The target is a bacterial DUF6924 domain-containing protein.

Target sequence: MKKLPKTDNSLVLRSDFSDDSAWESICAAIREPVGEFRAFVDCINDSDYEGLTIEQLIAIAPKGSDHSFVFIVDRTALTHVEHPILVVDLYDEPGRTFRVIPREMWSVENNLSIANMEYCEFAVSVDQDGIFRGFPQS

Starting minibinder sequence: LSEADLRAIQALAKELAEVRKEIRAEAGSPQEANLGFPNRIMGKIKEFIGDNFGEVSEEEFFEISNVVLINLKKITQ

Computed backbone of the complex, before any changes:
């Protein structure tokens, strides 16, 4: 299994290769600014990650690696109407997952990458279907 | 970015590391911690960019913001 790319940006790994057009559309949606905010990611379109499981990911990105979390665009992300992106913890609870819609990627990416918030704070804030759609407004 | 720009960015990142500590110490919920990012961290980055670079393109804004955030990320605690 290929090691994770070296980058200062957060990673979006492609794990399902069934629809190139959907992959490109999701990457564009992830990178689209939301006001003055943007997720700072490298979208990795490398077939060596096809079918990547959480177990395999943990094996190639042990605790203390360059990334404390990664995003995965899998079959669900490609086919679900809201394109929920898988978010995998690699640090506090390796292998823990939740999903985020592209419009909220900046919040997860920015806050986790700079350690302003912890993975679990997003993971406990998901809707009942496991998808983070933002924090409640008052 | 010049060497002087990079030094100014590093100084801002050190300031933001203290702001980050304050946000985490003050927040009683994930919602409160999250509001600290747009209101305090990005607010200071936007002010810094205006003060040091004036009007910039959208891509320049995000490029500079990312460099600041990368520097902040590398500062522990």
């Amino acid at each position: 299994m290929k090691k994770l790319p070296k980058t200062d940006n957060s990673l979006v790994l492609r794990s399902d290769f069934s629809d190139d057009s959907a992959w490109e559309s999701i990457c564009a949606a992830i990178r689209e600014p939301v006001g003055e905010f943007r997720a700072f990611v490298d979208c990795i379109n490398d077939s060596d990650y096809e079918g990547l499981t959480i177990e395999q990911l943990i094996a190639i990105a042990p605790k203390g690696s360059d990334h404390s979390f990664v995003f995965i665009v899998d079959r669900t992300a490609l086919t679900h109407v809201e394109h929920p992106i898988l978010v995998v913890d690699l640090y506090d609870e390796p292998g823990r997952t939740f999903r985020v819609i592209p419009r909220e990627m900046w919040s997860v990416e920015n806050n986790l990458s700079i350690a302003n918030m912890e993975y679990c704070e997003f993971a406990v804030s998901v809707d009942q279907d496991g998808i983070f759609r933002g924090f409640p407004q008052s | 970015l010049s060497e002087a720009d990079l030094r100014a960015i590093q100084a801002l990142a050190k300031e933001l590391a203290e702001v980050r500590k304050e946000i985490r110490a003050e927040a009683g919920s994930p919602q409160e911690a999250n509001l600290g990012f747009p209101n305090r961290i990005m607010g200071k980055i936007k002010e810094f960019i205006g003060d040091n670079f004036g009007e910039v393109s959208e891509e320049e804004f995000f490029e500079i913001s990312n460099v600041v955030l990368i520097n902040l990320k590398k500062i522990t605690q």

All structures and binding effects described here were predicted by computation, and none was measured in a laboratory.

## Trial 1: R20E

Arg20, in the binder's first helix, hydrogen-bonded to the backbone of target Ile114 and packed against Ala115 and Asn116. With R20E, the design was far less likely to bind, by the model, and no reliable pose emerged. Glutamate cannot donate arginine's hydrogen bond, and its negative charge was probably unwelcome near backbone carbonyls and the target's Glu118.

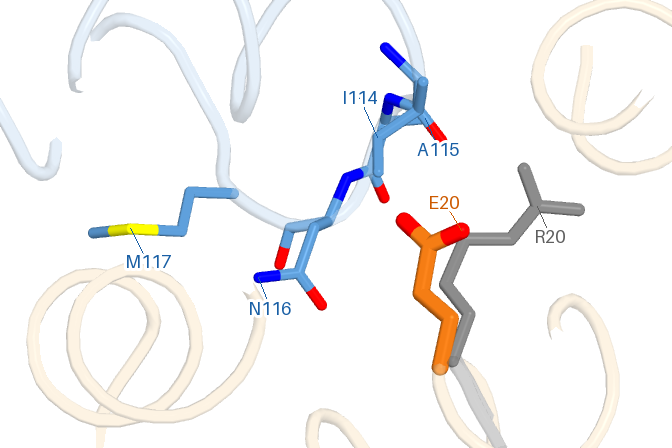
R20E overlaid on the earlier design's pose near target Ile114, Ala115, Asn116 and Met117, with the old side chain gray, the new one orange and target residues blue. Here and below, any dashes link polar atoms that lie close in one sampled model; the text follows the consensus of the predictions, so the two can differ.

## Trial 2: R20G/E59D

Glycine replaced the same arginine, while aspartate replaced Glu59, which formed a salt bridge from the binder's third helix to target Arg38. The model rated the pair less likely to bind. Gly20 only grazed target Asn116 and Asp59 scarcely reached Arg38, although binder Thr76 gained packing and a backbone hydrogen bond at target Ile114. The shortened acid or glycine's poor support for a helix could have been responsible.

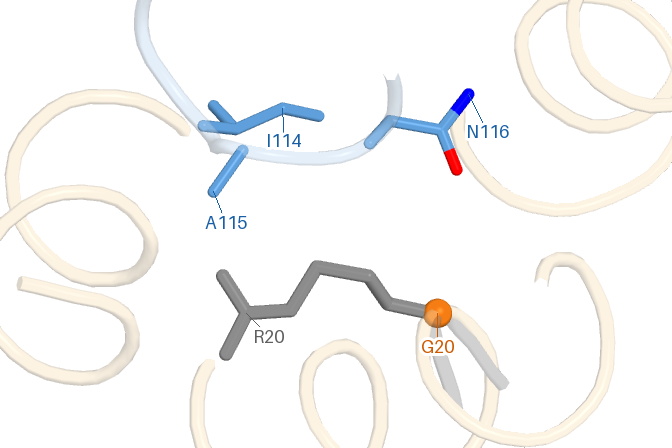
R20G beside target Ile114, Ala115 and Asn116.

## Trial 3: R20V

R20V put a small, branched hydrophobic residue where arginine had met target residues 114 to 116. The predicted likelihood of binding rose, and this design became the parent sequence.

Val20 touched that stretch only lightly, but other binder residues engaged: Ile23 packed on target Asn116, while Thr76 and Gln77 hydrogen-bonded to the backbones of Ile114 and Ser113, respectively. Removing arginine's bulk may have let the binder's C-terminal end approach. Room alone seems insufficient, given the glutamate and glycine variants, so a compact, uncharged side chain probably mattered too.

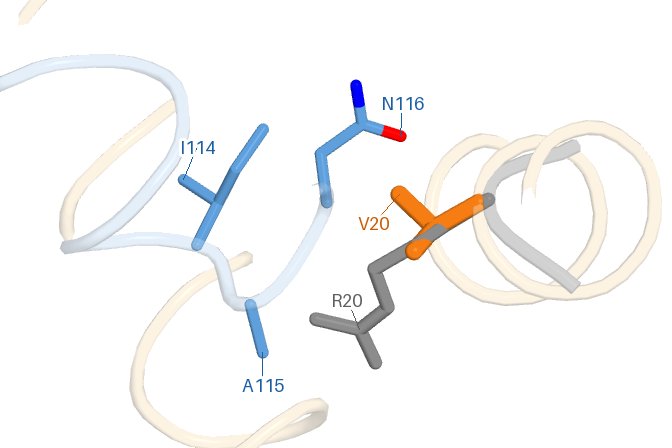
R20V beside target Ile114, Ala115 and Asn116.

## Trial 4: N66Y

Asn66, in the binder's third helix, hydrogen-bonded to target Asn9 and lay against Phe40. Changing it to tyrosine left the design about as likely to bind, by the model, and the parent sequence was kept. Tyr66 preserved both interactions and added packing on Asn9, while binder Ile41 met target Asn116. However, binder Phe62 lost target Phe40 and binder Leu69 lost Ile114, so the ring appears to have traded some contacts for others.

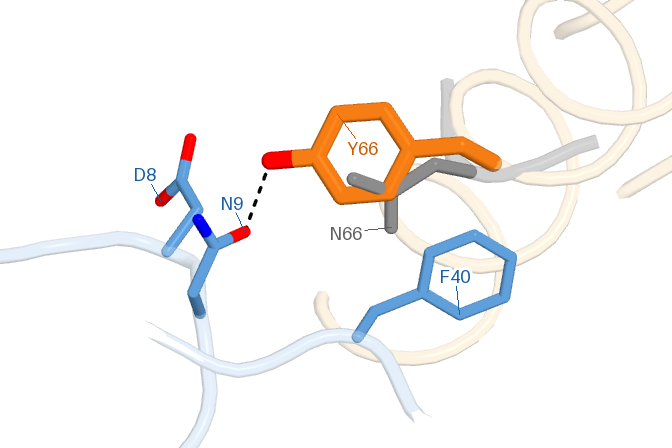
N66Y with target Asp8, Asn9 and Phe40.

## Trial 5: A33K/E60K

Ala33, in the binder's second helix, packed on target Met117 and hydrogen-bonded through its backbone to Asn116; Glu60, in the third, had no lasting target contact. The double lysine variant was more likely to bind, by the model, and became the parent sequence.

Lys33 kept alanine's interactions and added packing and a salt bridge with target Glu121, while Lys60 stayed clear of the target. Binder Ile23 lost target Asn116, and binder Asn34 lost Met117. The new ion pair is a plausible reason for the gain, but both mutations made the binder more positive toward an acidic target, and neither was tested alone.

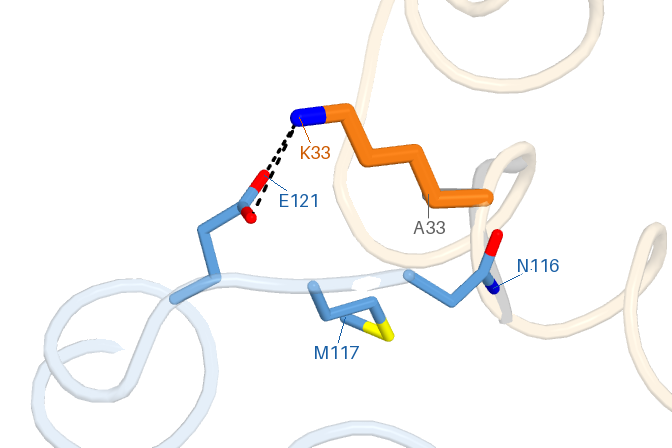
A33K with target Asn116, Met117 and Glu121.

## Trial 6: R24E/I70H

Binder Arg24, in the first helix, formed a salt bridge with target Glu118 and hydrogen bonds to the backbone of Ala115 and Asn116. Ile70, in the third, rested on target Asp8. Mutating both made binding far less likely in the model.

Glu24 held no stable contact, whereas His70 kept the packing and added hydrogen bonds to Asn9 and the Asp8 backbone. Reversing the charge opposite Glu118 was the likelier cause, though the paired test could not clear histidine.

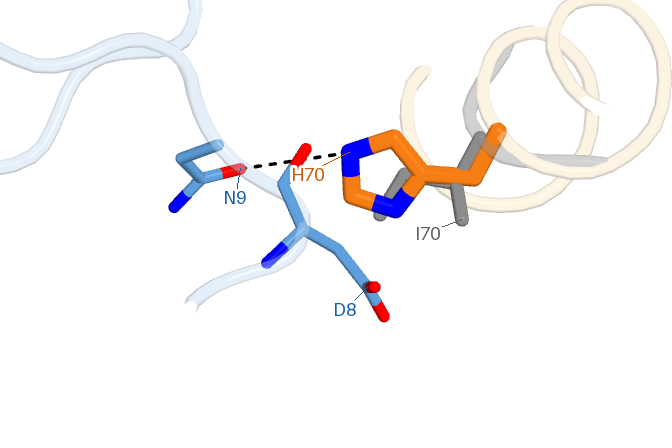
I70H with target Asp8 and Asn9.

## Trial 7: K33E/F37K

Both mutations lay in the binder's second helix, where Lys33 paired with target Glu121 and Phe37 nestled among the target's Phe37, Trp106, Asn110 and Ile114. By the model, the variant was much less likely to bind.

Glu33 put a like charge beside Glu121. Lys37 abandoned the ring's site for target Met117 and a salt bridge with Glu121, and binder Asn34 lost its hydrogen bond to target Asn111. Charge repulsion and the vacated, largely hydrophobic patch probably both contributed.

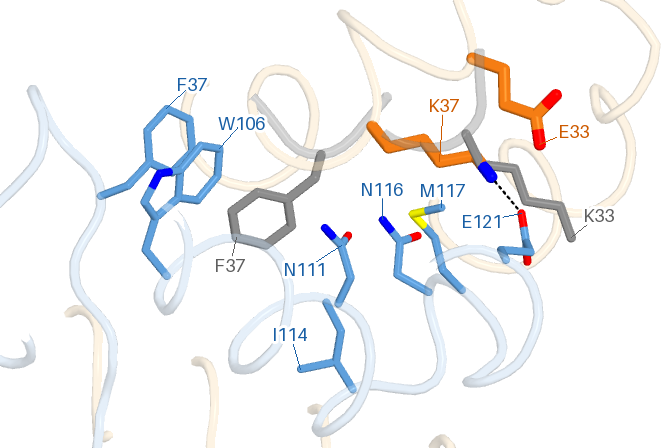
K33E/F37K among target Phe37, Trp106, Asn111, Ile114, Asn116, Met117 and Glu121.

## Trial 8: K33L

K33L removed the charge from the binder lysine that lay along target Met117 and paired with Glu121. The model found binding neither more nor less likely, so lysine stayed. Leu33 retained the Met117 packing and the backbone hydrogen bond to Asn116. Binder Arg24 picked up a salt bridge with Glu121 while releasing the Ala115 backbone, which may explain why lysine's own ion pair was dispensable.

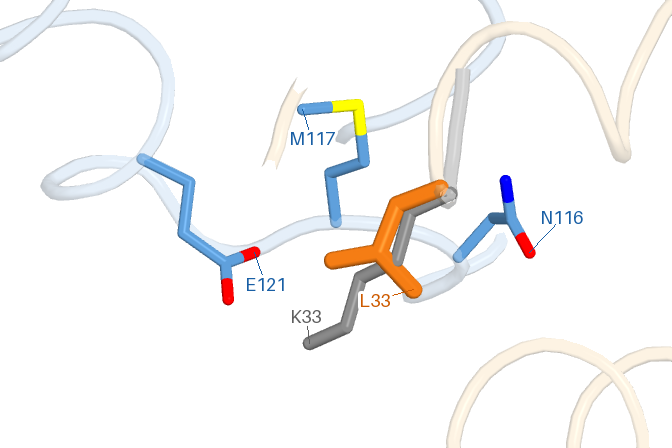
K33L with target Asn116, Met117 and Glu121.

## Trial 9: L69V

Leu69, in the binder's third helix, spanned target Phe40 and Ile114. Shortening it to valine lowered the predicted likelihood of binding. Val69 still touched Phe40 but no longer reached Ile114, suggesting that leucine's length was needed to fill the space between these hydrophobic side chains.

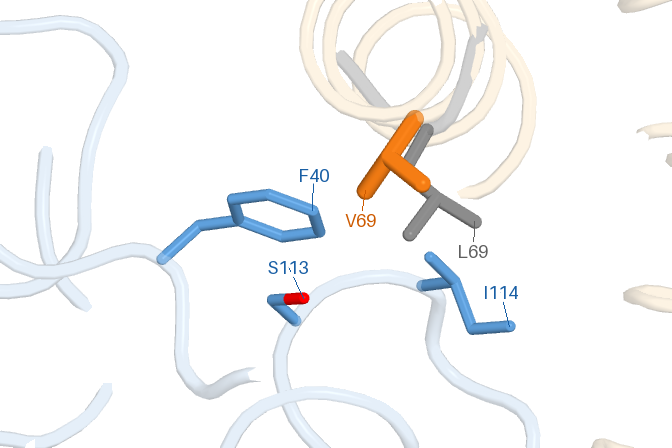
L69V with target Phe40, Ser113 and Ile114.

## Trial 10: P38R/K73E

Pro38, in the binder's second helix, packed on target Phe37, and Lys73, in the third, lay against target Ser113. The variant with arginine and glutamate at these positions was far less likely to bind, by the model, which could not place it with confidence. No contacts were available to explain the loss. Arginine may have crowded the aromatic patch, or Glu73 may have been repelled by target Asp8, whose backbone Lys73 had hydrogen-bonded to in the starting design.

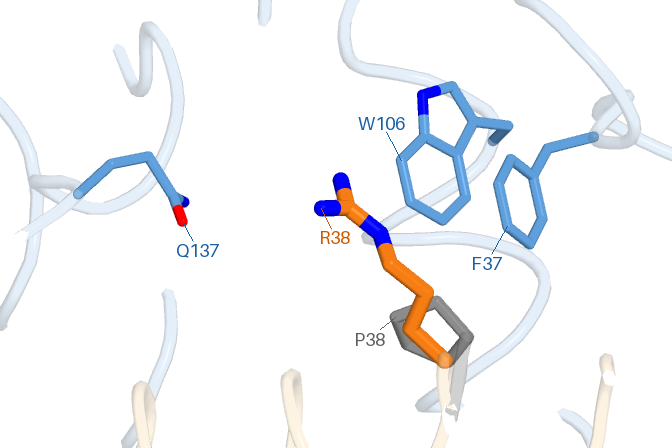
P38R overlaid on the parent sequence's pose near target Phe37, Trp106 and Gln137.

## Trial 11: Q31W/F62W

Tryptophan replaced binder Gln31, which touched target Phe135, and binder Phe62, which sat among target Pro33, Glu36, Phe37, Arg38 and Phe40. Binding became less likely, according to the model.

Trp31 added packing on Gln137 and hydrogen bonds to it and to the Pro136 backbone, and Trp62 kept phenylalanine's partners. Yet binder Phe61 lost target Glu36, and binder Leu69 lost Ile114. The extra bulk may have nudged the third helix out of place, although the two mutations were not separated.

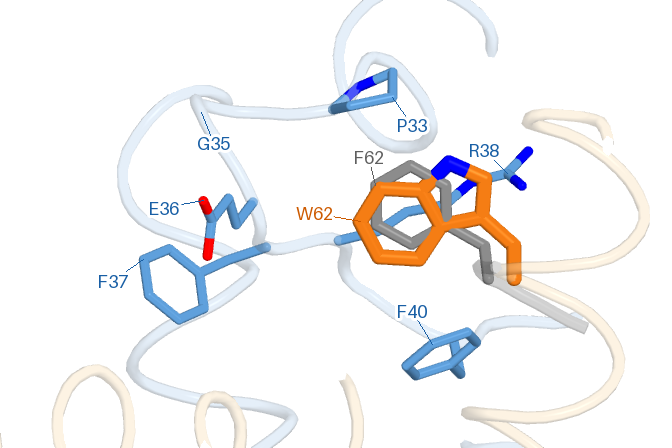
F62W among target Pro33, Gly35, Glu36, Phe37, Arg38 and Phe40.

## Trial 12: P38Q

P38Q changed only the binder proline that rested on target Phe37. The model judged this design more likely to bind, and it took over as the parent sequence.

Gln38 packed on both Phe37 and Trp106 of the target, and the binder's neighboring Phe37 gained contact with target Asn111. The longer side chain probably covered the aromatic patch better. Replacing proline also restored a backbone amide hydrogen, which may have steadied the second helix.

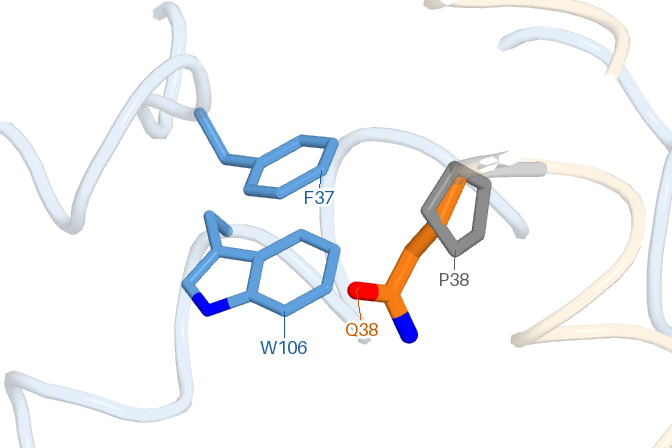
P38Q against target Phe37 and Trp106.

## Trial 13: K33Y

An aromatic ring took the place of binder Lys33, the partner of target Met117 and Glu121. The predicted likelihood of binding hardly moved, and the mutation was not kept. Tyr33 packed on both residues and preserved the backbone hydrogen bond to Asn116. As with leucine, binder Arg24 supplied a salt bridge to Glu121, here also shifting from target Ala115 to Asn116. Position 33 thus seemed to accept varied large side chains when another cation could serve Glu121.

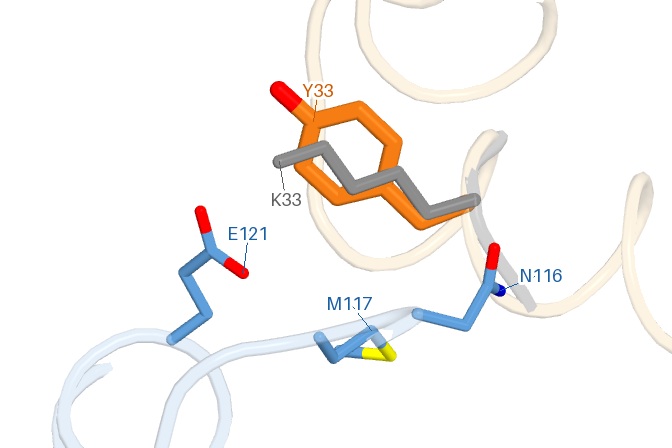
K33Y with target Asn116, Met117 and Glu121.

## Trial 14: Q77I

Gln77, the binder's C-terminal residue, hydrogen-bonded to the backbone of target Ser113. With isoleucine there, the design was about equally likely to bind, by the model, and glutamine was retained. Ile77 merely brushed Ser113, while binder Arg24 gained a hydrogen bond to the target's Asn116 backbone. A bond at a presumably mobile chain end may have been worth little.

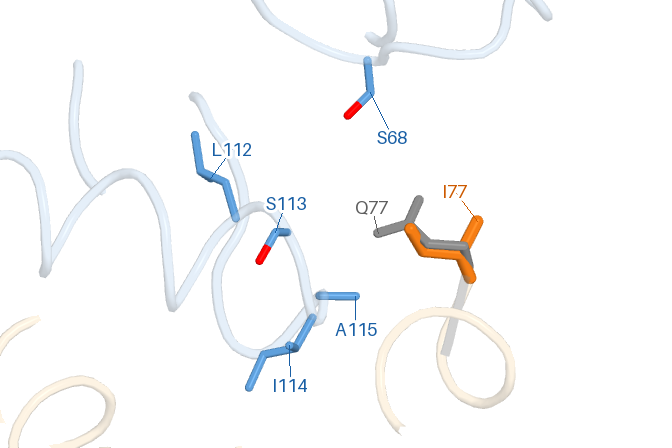
Q77I near target Ser68, Leu112, Ser113, Ile114 and Ala115.

## Trial 15: K46H

Lys46, in the binder's second helix, packed on target Glu36 and formed a salt bridge with it. Histidine made no appreciable difference to predicted binding, so the parent sequence stood. His46 kept the packing and offered a hydrogen bond in place of the ion pair, suggesting that a polar partner was enough for this glutamate.

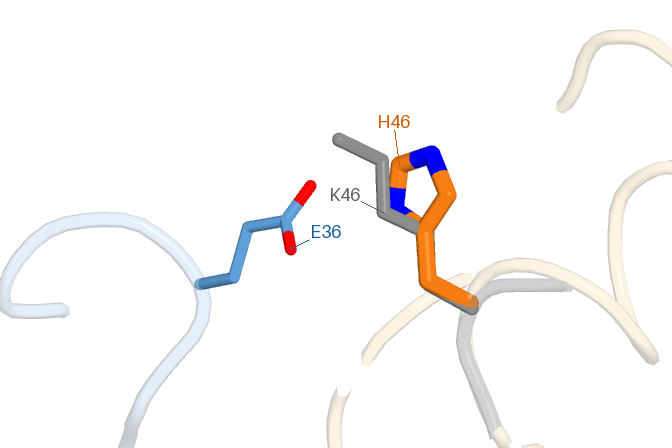
K46H beside target Glu36.

## Trial 16: Q38E/E59K

Binder Gln38 lay on target Phe37 and Trp106, while binder Glu59 no longer held a consistent target contact. The model considered the double mutant about as likely to bind as the parent sequence, and it was set aside. Glu38 packed on the same rings, and Lys59 found no partner. Shape may have mattered more than the amide group at position 38, although the opposite charge changes could have offset each other.

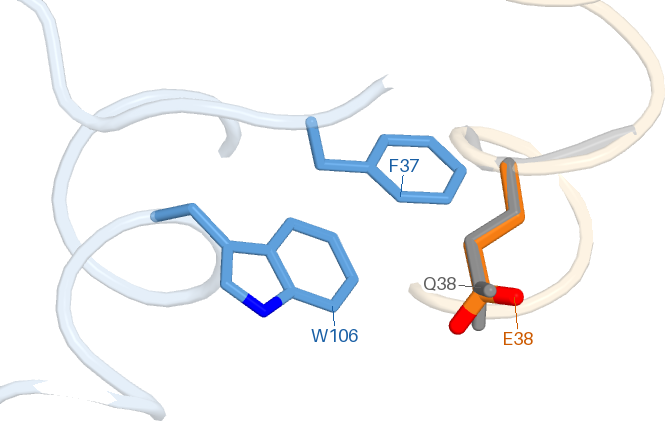
Q38E against target Phe37 and Trp106.

## Trial 17: L35F

Leu35, in the binder's second helix, had no persistent contact with the target. After mutation to phenylalanine, the modelled likelihood of binding was essentially unchanged, and leucine stayed. Phe35 also failed to engage the target, so its added surface apparently went unused.

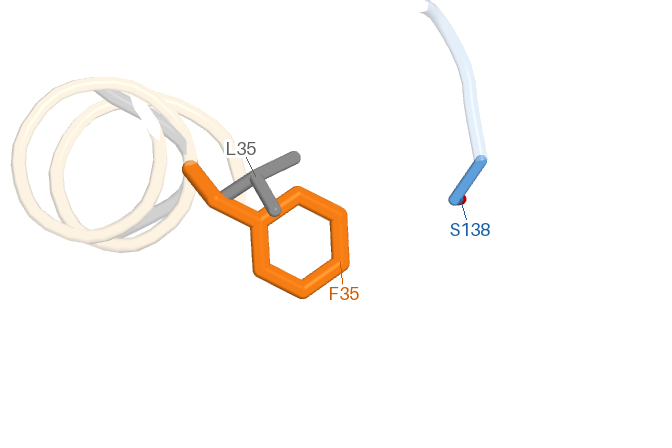
L35F with target Ser138.

## What the predictions favor

The best design came from trial 12 and carried R20V/A33K/E60K/P38Q. By the model, it was far more likely to bind than the starting design, and its interface was predicted with confidence.

Final sequence: LSEADLRAIQALAKELAEVVKEIRAEAGSPQEKNLGFQNRIMGKIKEFIGDNFGEVSEEKFFEISNVVLINLKKITQ

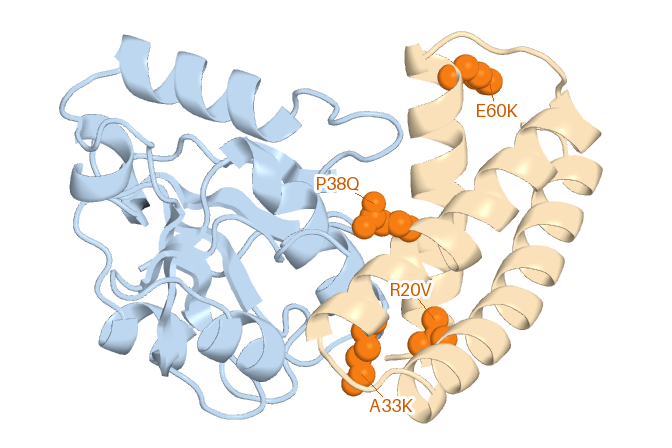
The final complex, with the target pale blue, the binder pale orange and side chains that differ from the start shown as orange spheres.

The predictions favor a hydrophobic center, with binder Phe37, Phe62 and Leu69 covering the target's Phe37, Phe40, Trp106 and Ile114. Leucine was preferred to valine at binder position 69, and glutamine to proline at 38. Position 20 did best with compact valine. Binder Asn34, never mutated, added hydrogen bonds to target Ser107 and Asn111.

Around this center, the predictions favor cations near target Glu118 and Glu121, supplied by binder Arg24 and Lys33, although leucine or tyrosine also served at 33. Binder positions 35, 46, 66 and 77 tolerated the replacements tried, without gain.

The changes to avoid are glutamate at binder position 20 and valine at 69. Evidence from paired mutations also argues, less firmly, against acids at 24, 33 and 73, glycine at 20, lysine at 37, arginine at 38, and tryptophans at 31 and 62 together.